Mutating a nanobody against SpoVG

The target is septation protein SpoVG from unclassified Elusimicrobiota.

Target sequence: MEITEVRITPRPEEKLKAYVDITLDSCFVVHNIRIVKLEKGLRVFMPARKKEDGTYKEIAHPITSDFRKRLEEKILAAYETKSKEIA

Starting nanobody, numbered sequentially along the chain: DVQLVESGGGVVQPGGSLRLSCVASGYTDYILGMGWYRQAPGKEREKVAHIYYDGDTNYADSAKGRFTISRDESKNTVYLQMNSLRPEDTAAYYCRADLGFGNPYYWGQGTLVTVSS

This is the structural model for those sequences.
Amino acid sequence: MEITEVRITPRPEEKLKAYVDITLDSCFVVHNIRIVKLEKGLRVFMPARKKEDGTYKEIAHPITSDFRKRLEEKILAAYETKSKEIA
Amino acid sequence: DVQLVESGGGVVQPGGSLRLSCVASGYTDYILGMGWYRQAPGKEREKVAHIYYDGDTNYADSAKGRFTISRDESKNTVYLQMNSLRPEDTAAYYCRADLGFGNPYYWGQGTLVTVSS
């Protein structure tokens, strides 16, 4: 499974840095991925919905550690490139 | 795997205060959020409060106005400040970590809170 496109939408916020869309194998899109700045650095969070009890549940996510790592790397590299284009 | 260790439970009089702590260790890089649940004898475990990576908090109605959840990201620690305690708050209090990427919920061993009347 290949990540064929990464679209970064930057946010002018202190913690939420961007929304991300990814395209898989040129045929499937995952929306609403988030890049968040935490004290230990940037982290990538999968789209989640807020349940009625106020807790979060992910709606799409990698199921293998290899794909998770590749996904995070591609997303963060695209974010860095986008940040340089805007700056 | 994530390990959660609660502390801060004890015996207090009605109207008293306690501060619970929960320290997460192990595979903590993907924690979406952490929270507190409680279970009194003969009752089901119920949510008390949660805090998520974006700072979003939510409280059960029974906790609003009396309990405050907070987080120290650098220590992977979540706190529950419990004020104006009542006998009906007597329960075992459990920490829960919600991890991303389809991981199960992780639970601590619990810490006992007794409010004697």

All structures and binding effects described here are computed, and none has been measured.

The first mutant of the starting nanobody, our initial reference, is Tyr27His + Gly100Lys. Tyr27 in CDR1 hydrogen-bonds to target Arg68, and Gly100 in CDR3 grazes target Glu58. The pair is predicted to diminish binding greatly, and no reliable complex emerges. Histidine may be too short to reach the arginine, or lysine too bulky to replace glycine.

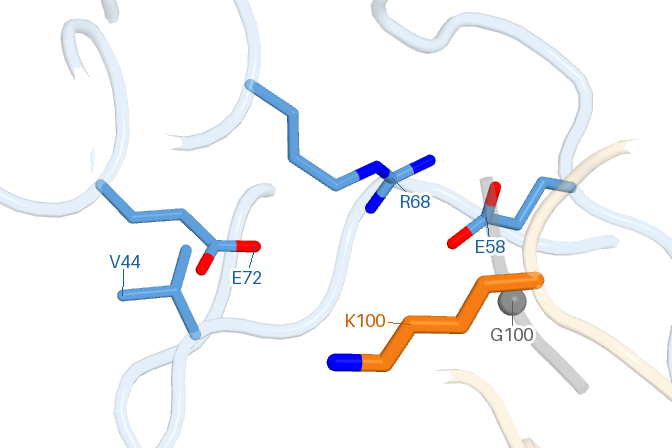
Gly100Lys near target Val44, Glu58, Arg68 and Glu72, with the old residue gray, the new one orange and the target blue. Here and below, any dashes link polar atoms that lie close in one sampled model; the text counts only contacts that most of the models share.

In Tyr53His + Gly102Pro, the CDR2 tyrosine being replaced hydrogen-bonds to target Arg34 and lies against target Val36, Phe45 and Tyr56. Gly102 lightly touches target Glu58 and His61. This is a much poorer predicted binder, with no dependable pose. A smaller ring may underfill the hydrophobic patch, while proline may distort CDR3.

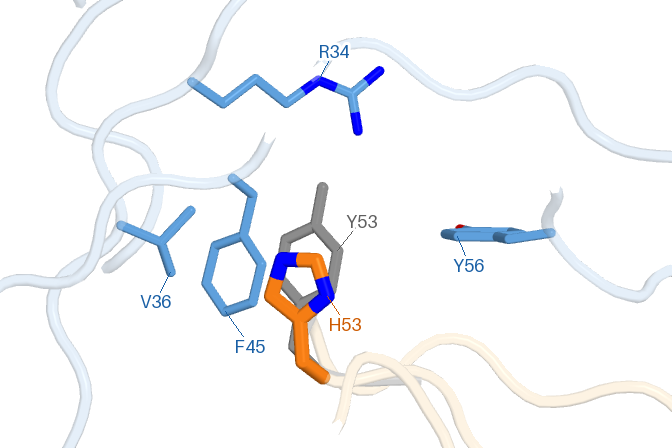
Tyr53His, overlaid on the reference pose, with target Arg34, Val36, Phe45 and Tyr56.

Asp54Gly + Phe101Pro alters two well-connected residues. Asp54 forms a salt bridge with target Arg34 and a hydrogen bond with target Tyr56. Phe101 nestles among target Met46, Pro62 and Arg68, and its backbone hydrogen-bonds to target Glu58. The mutations are predicted to weaken binding severely, leaving the pose uncertain. Losing either the carboxylate or the aromatic ring could be responsible.

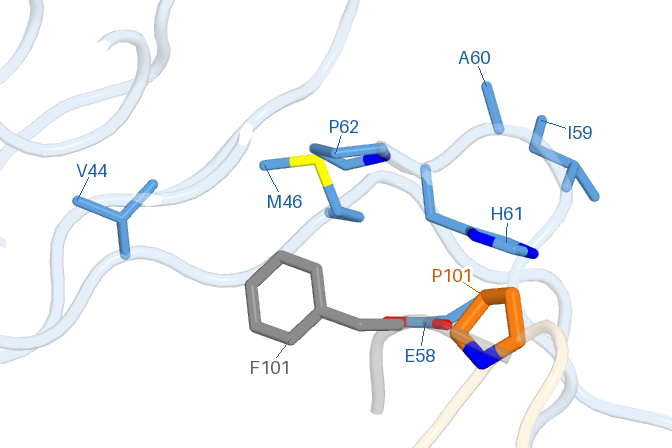
Phe101Pro, overlaid on the reference pose, with target Met46, Glu58, His61 and Pro62.

Tyr30Phe + Gly102Asp removes the hydroxyl from a ring resting on target Arg68 and puts a charge near target Glu58 and His61. The mutant is a far poorer predicted binder and has no convincing docked structure. Asp102 may be repelled by the glutamate, though the missing hydroxyl could also matter.

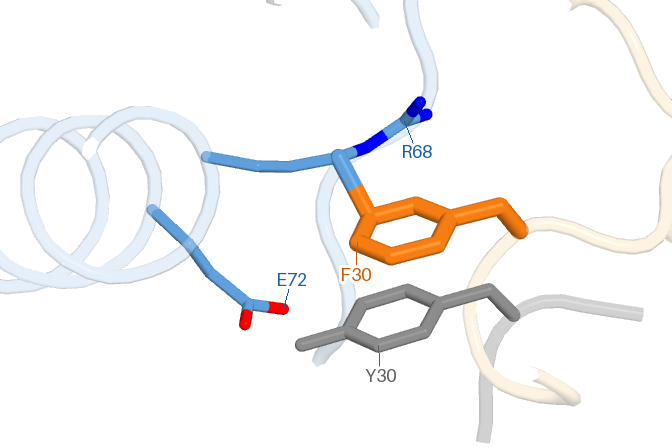
Tyr30Phe beside target Arg68 and Glu72.

Next comes Tyr52Phe + Leu99Glu. Tyr52 lies against target Thr55 and Tyr56 and hydrogen-bonds to the latter's backbone, whereas Leu99 has no lasting target contact. The pair is predicted to diminish binding. Phe52 retains only the packing against Tyr56, and binder Tyr53 and Asp54 lose their hold on that residue. Glu99 makes no steady contact. A polar group at position 52 may help keep CDR2 seated.

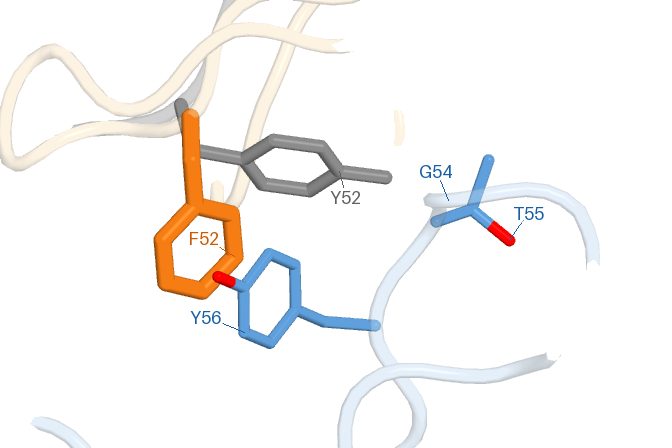
Tyr52Phe with target Gly54, Thr55 and Tyr56.

Leu32Tyr + Leu99Glu combines the same glutamate with a change to Leu32, which fits against target Phe45 and Glu58. It is predicted to weaken binding sharply, and the model cannot place it with confidence. Since the previous mutant still docks with Glu99, crowding by the larger Tyr32 is the likelier cause.

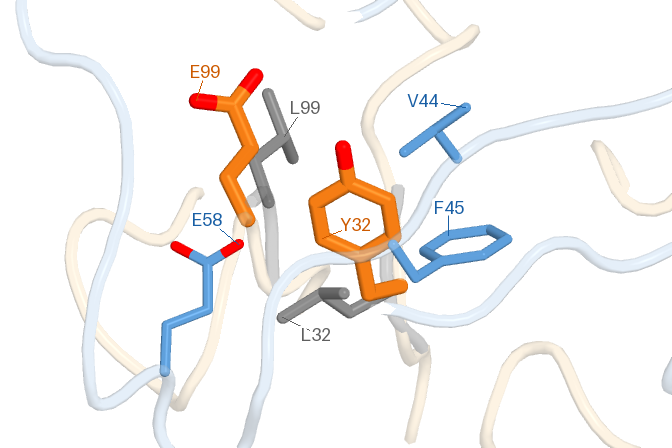
Leu32Tyr + Leu99Glu, overlaid on the reference pose, with target Val44, Phe45 and Glu58.

In Asp29Thr + Asn58Pro, the original Asp29 only brushes target Arg43, while Asn58 sits against target Gly54 and hydrogen-bonds to its backbone. The result is a much poorer predicted binder without a trustworthy pose. Proline cannot donate a hydrogen bond and may disturb the strand, and threonine gives up a negative charge near the arginine.

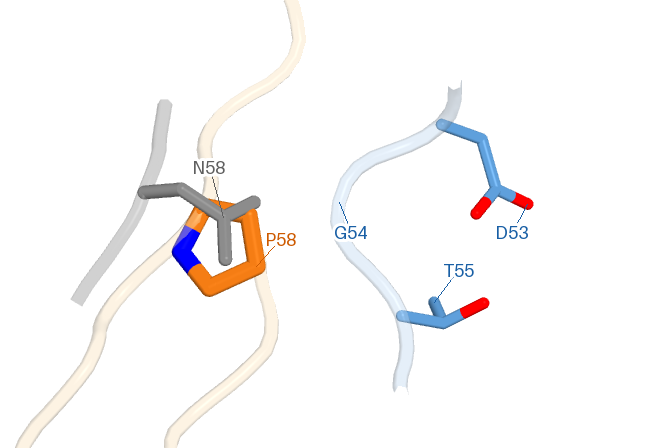
Asn58Pro near target Asp53, Gly54 and Thr55.

Asp56Ser + Phe101Asp replaces the salt-bridge partner of target Lys50 and the ring lodged among target Met46, Pro62 and Arg68. Together they are predicted to diminish binding greatly, and no clear binding mode remains. Serine cannot form the ion pair, and aspartate is probably costly to bury in a largely nonpolar pocket.

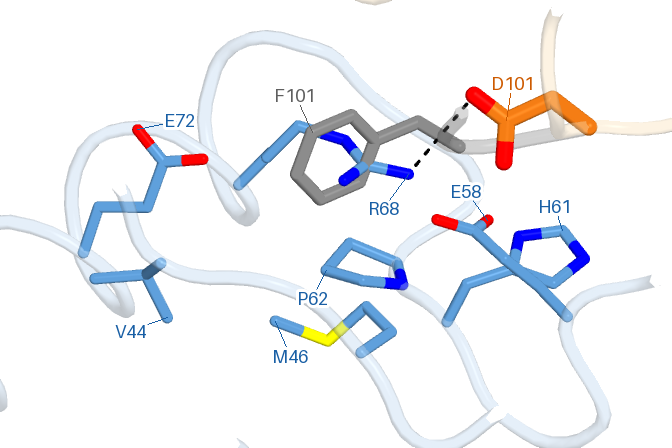
Phe101Asp among target Met46, Glu58, Pro62 and Arg68.

Gly55Asp + Gly100Ala changes two glycines: Gly55 has no steady partner, and Gly100 grazes target Glu58. This pair is predicted to boost binding and becomes the reference. Asp55 forms a salt bridge with target Lys15, which gives up its pairing with binder Glu73, and binder Asp72 no longer sits close to the like-charged target Glu39. Ala100 still only grazes Glu58. The new ion pair may explain the gain, although alanine could also steady CDR3.

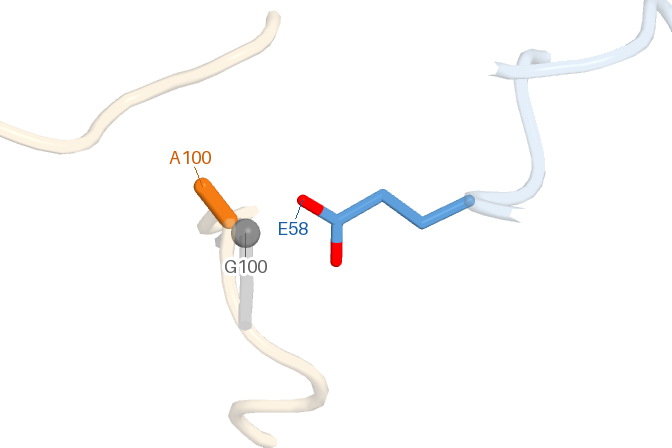
Gly100Ala beside target Glu58.

Tyr52Ile + Phe101His exchanges the ring on target Thr55 and Tyr56 and the ring among target Met46, Pro62 and Arg68. The mutant is a far poorer predicted binder than the new reference, and its placement is unreliable. Isoleucine lacks a side-chain hydrogen-bonding group, and histidine may be too polar for the pocket.

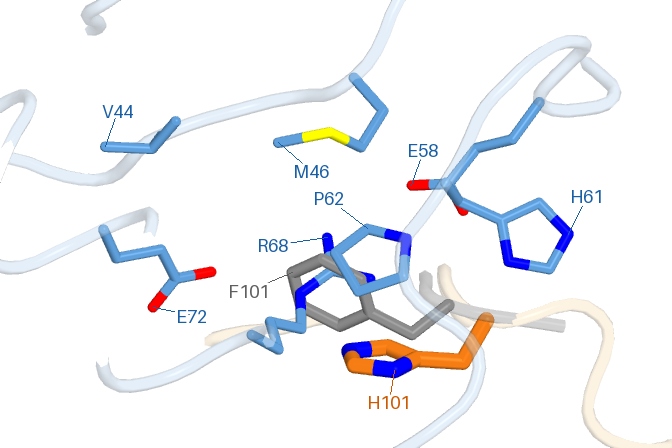
Phe101His among target Met46, Glu58, Pro62 and Arg68.

Tyr52Asn + Thr57Ile again replaces the tyrosine bonded to the target Tyr56 backbone, along with a threonine that has no lasting contact. The pair is predicted to strengthen binding greatly and is carried forward as the reference. Asn52 hydrogen-bonds to the backbone of target Gly54 and still lies against target Tyr56, while Ile57 makes no steady contact. The binder's Thr28 backbone now bonds to target Lys40 and its Glu73 regains target Lys15, though its Tyr53 and Asp56 each lose some contact. Position 52 seems to need a backbone hydrogen bond more than a ring, but an indirect contribution from Ile57 remains possible.

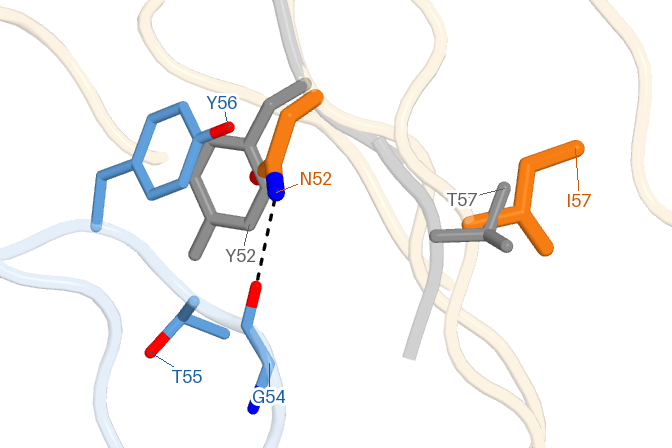
Tyr52Asn + Thr57Ile with target Gly54, Thr55 and Tyr56.

Phe101Trp + Tyr105Phe enlarges the ring among target Met46, Pro62 and Arg68 and trims a tyrosine that skims target Lys51. Predicted binding is essentially unchanged, so the reference stays. Trp101 additionally reaches target Val44, Leu71 and Glu72 and hydrogen-bonds to the Val44 backbone. Phe105 has no steady contact, and binder Glu73 loses its salt bridge. The pocket evidently has room for tryptophan, but the extra contacts bring no net gain.

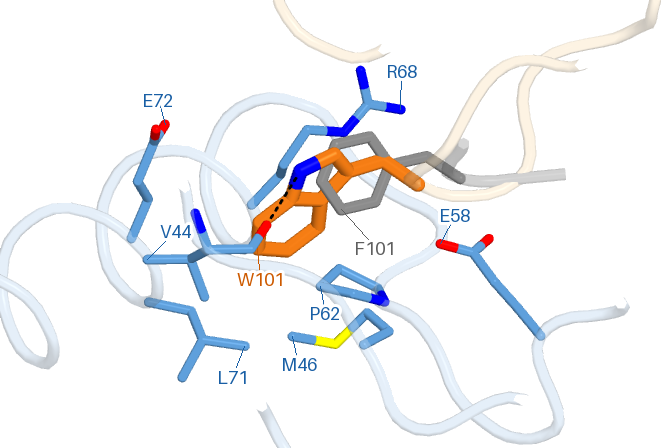
Phe101Trp among target Val44, Met46, Pro62, Arg68, Leu71 and Glu72.

Asp29His + Asp54Glu changes two acids. In the current reference, Asp29 forms salt bridges with target Lys40 and Arg43, and Asp54 engages target Arg34 and Tyr56. This is a poorer predicted binder. His29 touches Arg43 but forms neither salt bridge. Glu54 keeps its bonds and also reaches target Lys50, yet no longer lies against Tyr56. Binder Thr28 and Lys47 lose hydrogen bonds as well. The lost charge at position 29, or a shift caused by the longer glutamate, may outweigh the added ion pair.

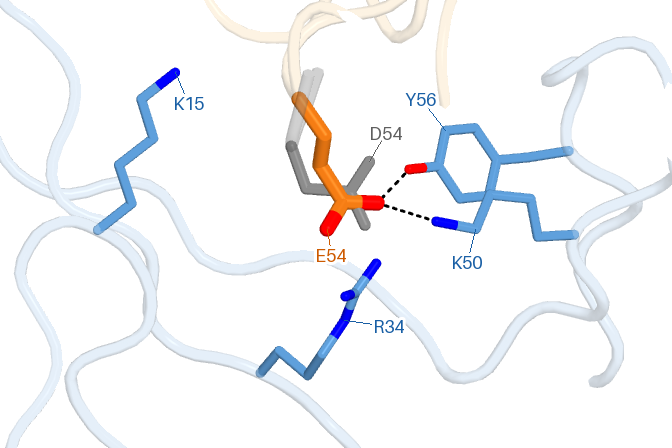
Asp54Glu with target Lys15, Arg34, Lys50 and Tyr56.

Leu99Lys + Tyr105Ser involves two CDR3 residues on the margins: Leu99 has no steady partner, and Tyr105 skims target Lys51. The mutant is a better predicted binder and takes over as the reference. Neither new side chain holds a target contact. The binder's Tyr53 backbone gains a hydrogen bond to target Lys15, while its Glu73 salt bridge and its Asp29 backbone bond to target Arg43 disappear. These contacts do not readily explain the improvement.

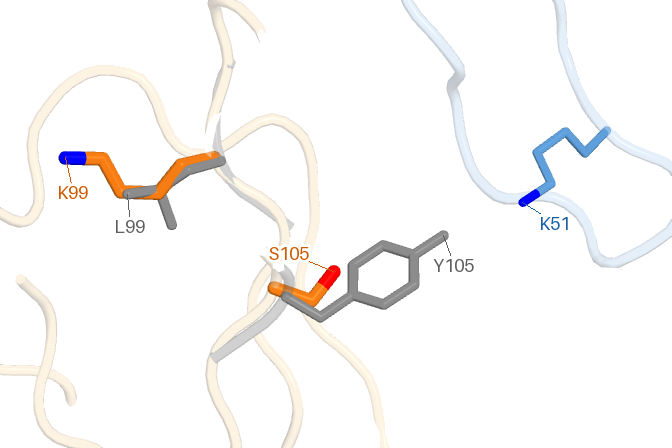
Leu99Lys + Tyr105Ser with target Lys51.

Asp29Leu + Phe101Trp replaces the acid paired with target Arg43 and the ring among target Met46, Pro62 and Arg68. It is predicted to weaken binding. Trp101 fills the pocket much as before, Leu29 holds Arg43 only through its backbone, and binder Tyr53 loses its bond to target Lys15. Because the earlier tryptophan mutant was about neutral, the missing salt bridge is the stronger suspect.

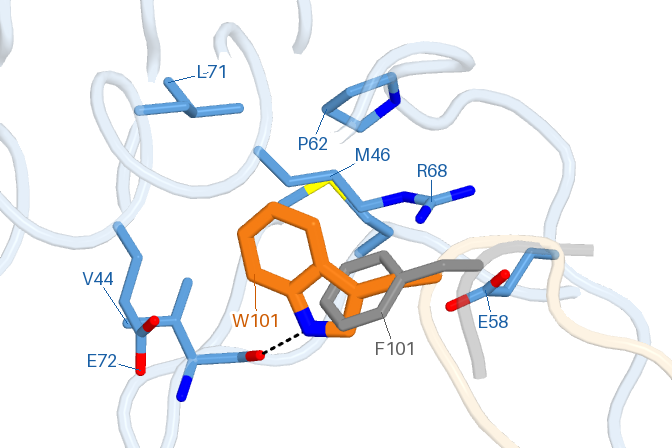
Phe101Trp with target Val44, Met46, Glu58, Pro62, Arg68 and Leu71.

Ala100Gly + Phe101Tyr restores glycine beside target Glu58 and adds a hydroxyl to the ring against target Met46, Pro62 and Arg68. The combination is predicted to diminish binding. Tyr101 hydrogen-bonds to target Glu72 and the backbone of target Val44, but binder Tyr30 loses its own hold on Val44, and binder Asp29 packs less against target Arg43. The two tyrosines may compete for one site, or glycine may loosen the loop.

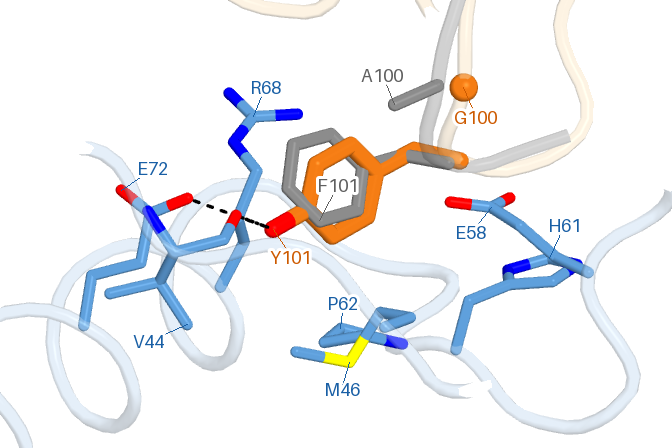
Ala100Gly + Phe101Tyr with target Val44, Met46, Pro62, Arg68 and Glu72.

Asp29Glu + Tyr53Asn lengthens the acid paired with target Arg43 and replaces the tyrosine touching target Lys15, Arg34, Val36, Phe45 and Tyr56. The mutant is a much poorer predicted binder. Glu29 preserves the contacts with Arg43, whereas Asn53 touches only Phe45. This points to the loss of the large ring, in keeping with the earlier His53 mutant.

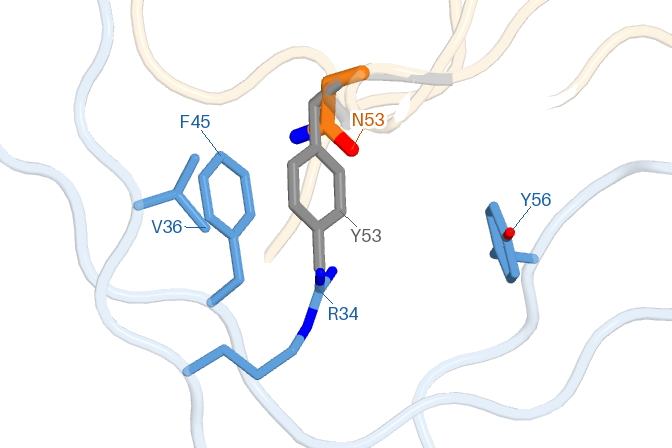
Tyr53Asn with target Arg34, Val36, Phe45 and Tyr56.

Asp54Val + Ala100Asn changes the acid bonded to target Arg34 and Tyr56 and the small residue beside target Glu58. The pair is predicted to weaken binding drastically, and no credible complex is obtained. Valine can make neither side-chain bond, and asparagine may crowd position 100.

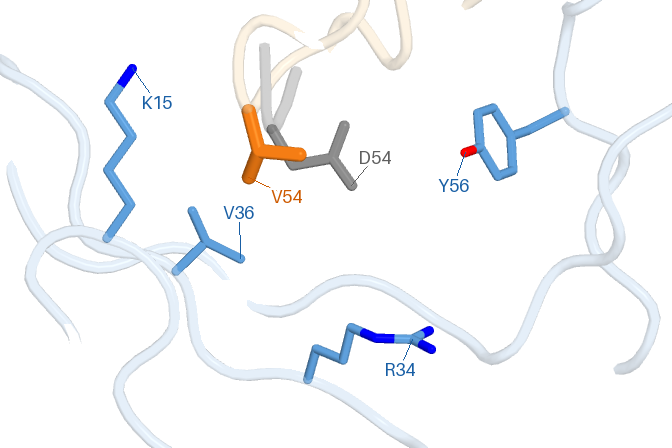
Asp54Val near target Lys15, Arg34, Val36 and Tyr56.

The best design overall carries Tyr52Asn + Gly55Asp + Thr57Ile + Leu99Lys + Gly100Ala + Tyr105Ser. It is a far better predicted binder than the starting nanobody, and its interface is modelled with confidence.

Final sequence: DVQLVESGGGVVQPGGSLRLSCVASGYTDYILGMGWYRQAPGKEREKVAHINYDDDINYADSAKGRFTISRDESKNTVYLQMNSLRPEDTAAYYCRADKAFGNPSYWGQGTLVTVSS

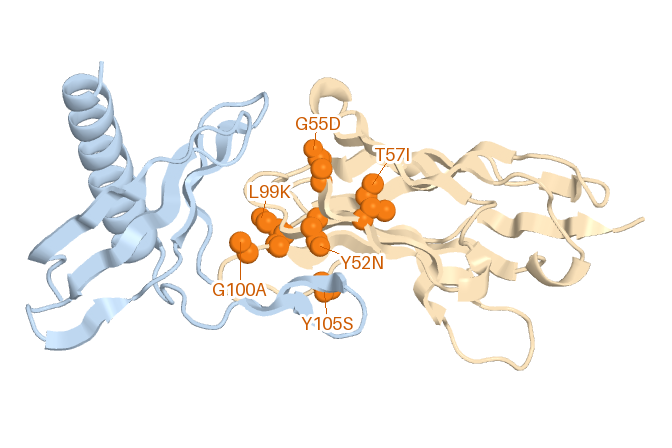
The final complex, with the target pale blue, the binder pale orange and the side chains that differ from the start as orange spheres.

Because every mutant pairs two mutations, the preferences at individual positions are inferences. The predictions favor a binder whose hydrophobic side chains cover the target strand around Phe45 and the neighboring pocket. Binder Tyr53 spans target Val36, Phe45 and Tyr56, binder Leu32 fits against target Phe45, and binder Tyr30 hydrogen-bonds to target Val44 and Glu72. Binder Phe101 occupies the pocket formed by target Met46, Pro62 and Arg68, where tryptophan fits without apparent advantage.

Around this core, the predictions favor acids facing the target's basic residues: binder Asp29 with Arg43, Asp54 with Arg34, Asp55 with Lys15 and Asp56 with Lys50. They also favor a small polar residue at binder position 52 that can bond to the target backbone, and a small residue, preferably alanine, at 100. Binder Ile57, Lys99 and Ser105 belong to the best design, although their roles are unexplained.

The changes to avoid, according to these predictions, are smaller side chains at binder positions 53 and 101, purely nonpolar ones at 52, added bulk at 32 or 100, proline at 58 or 102, and loss of the acids at 29, 54 or 56.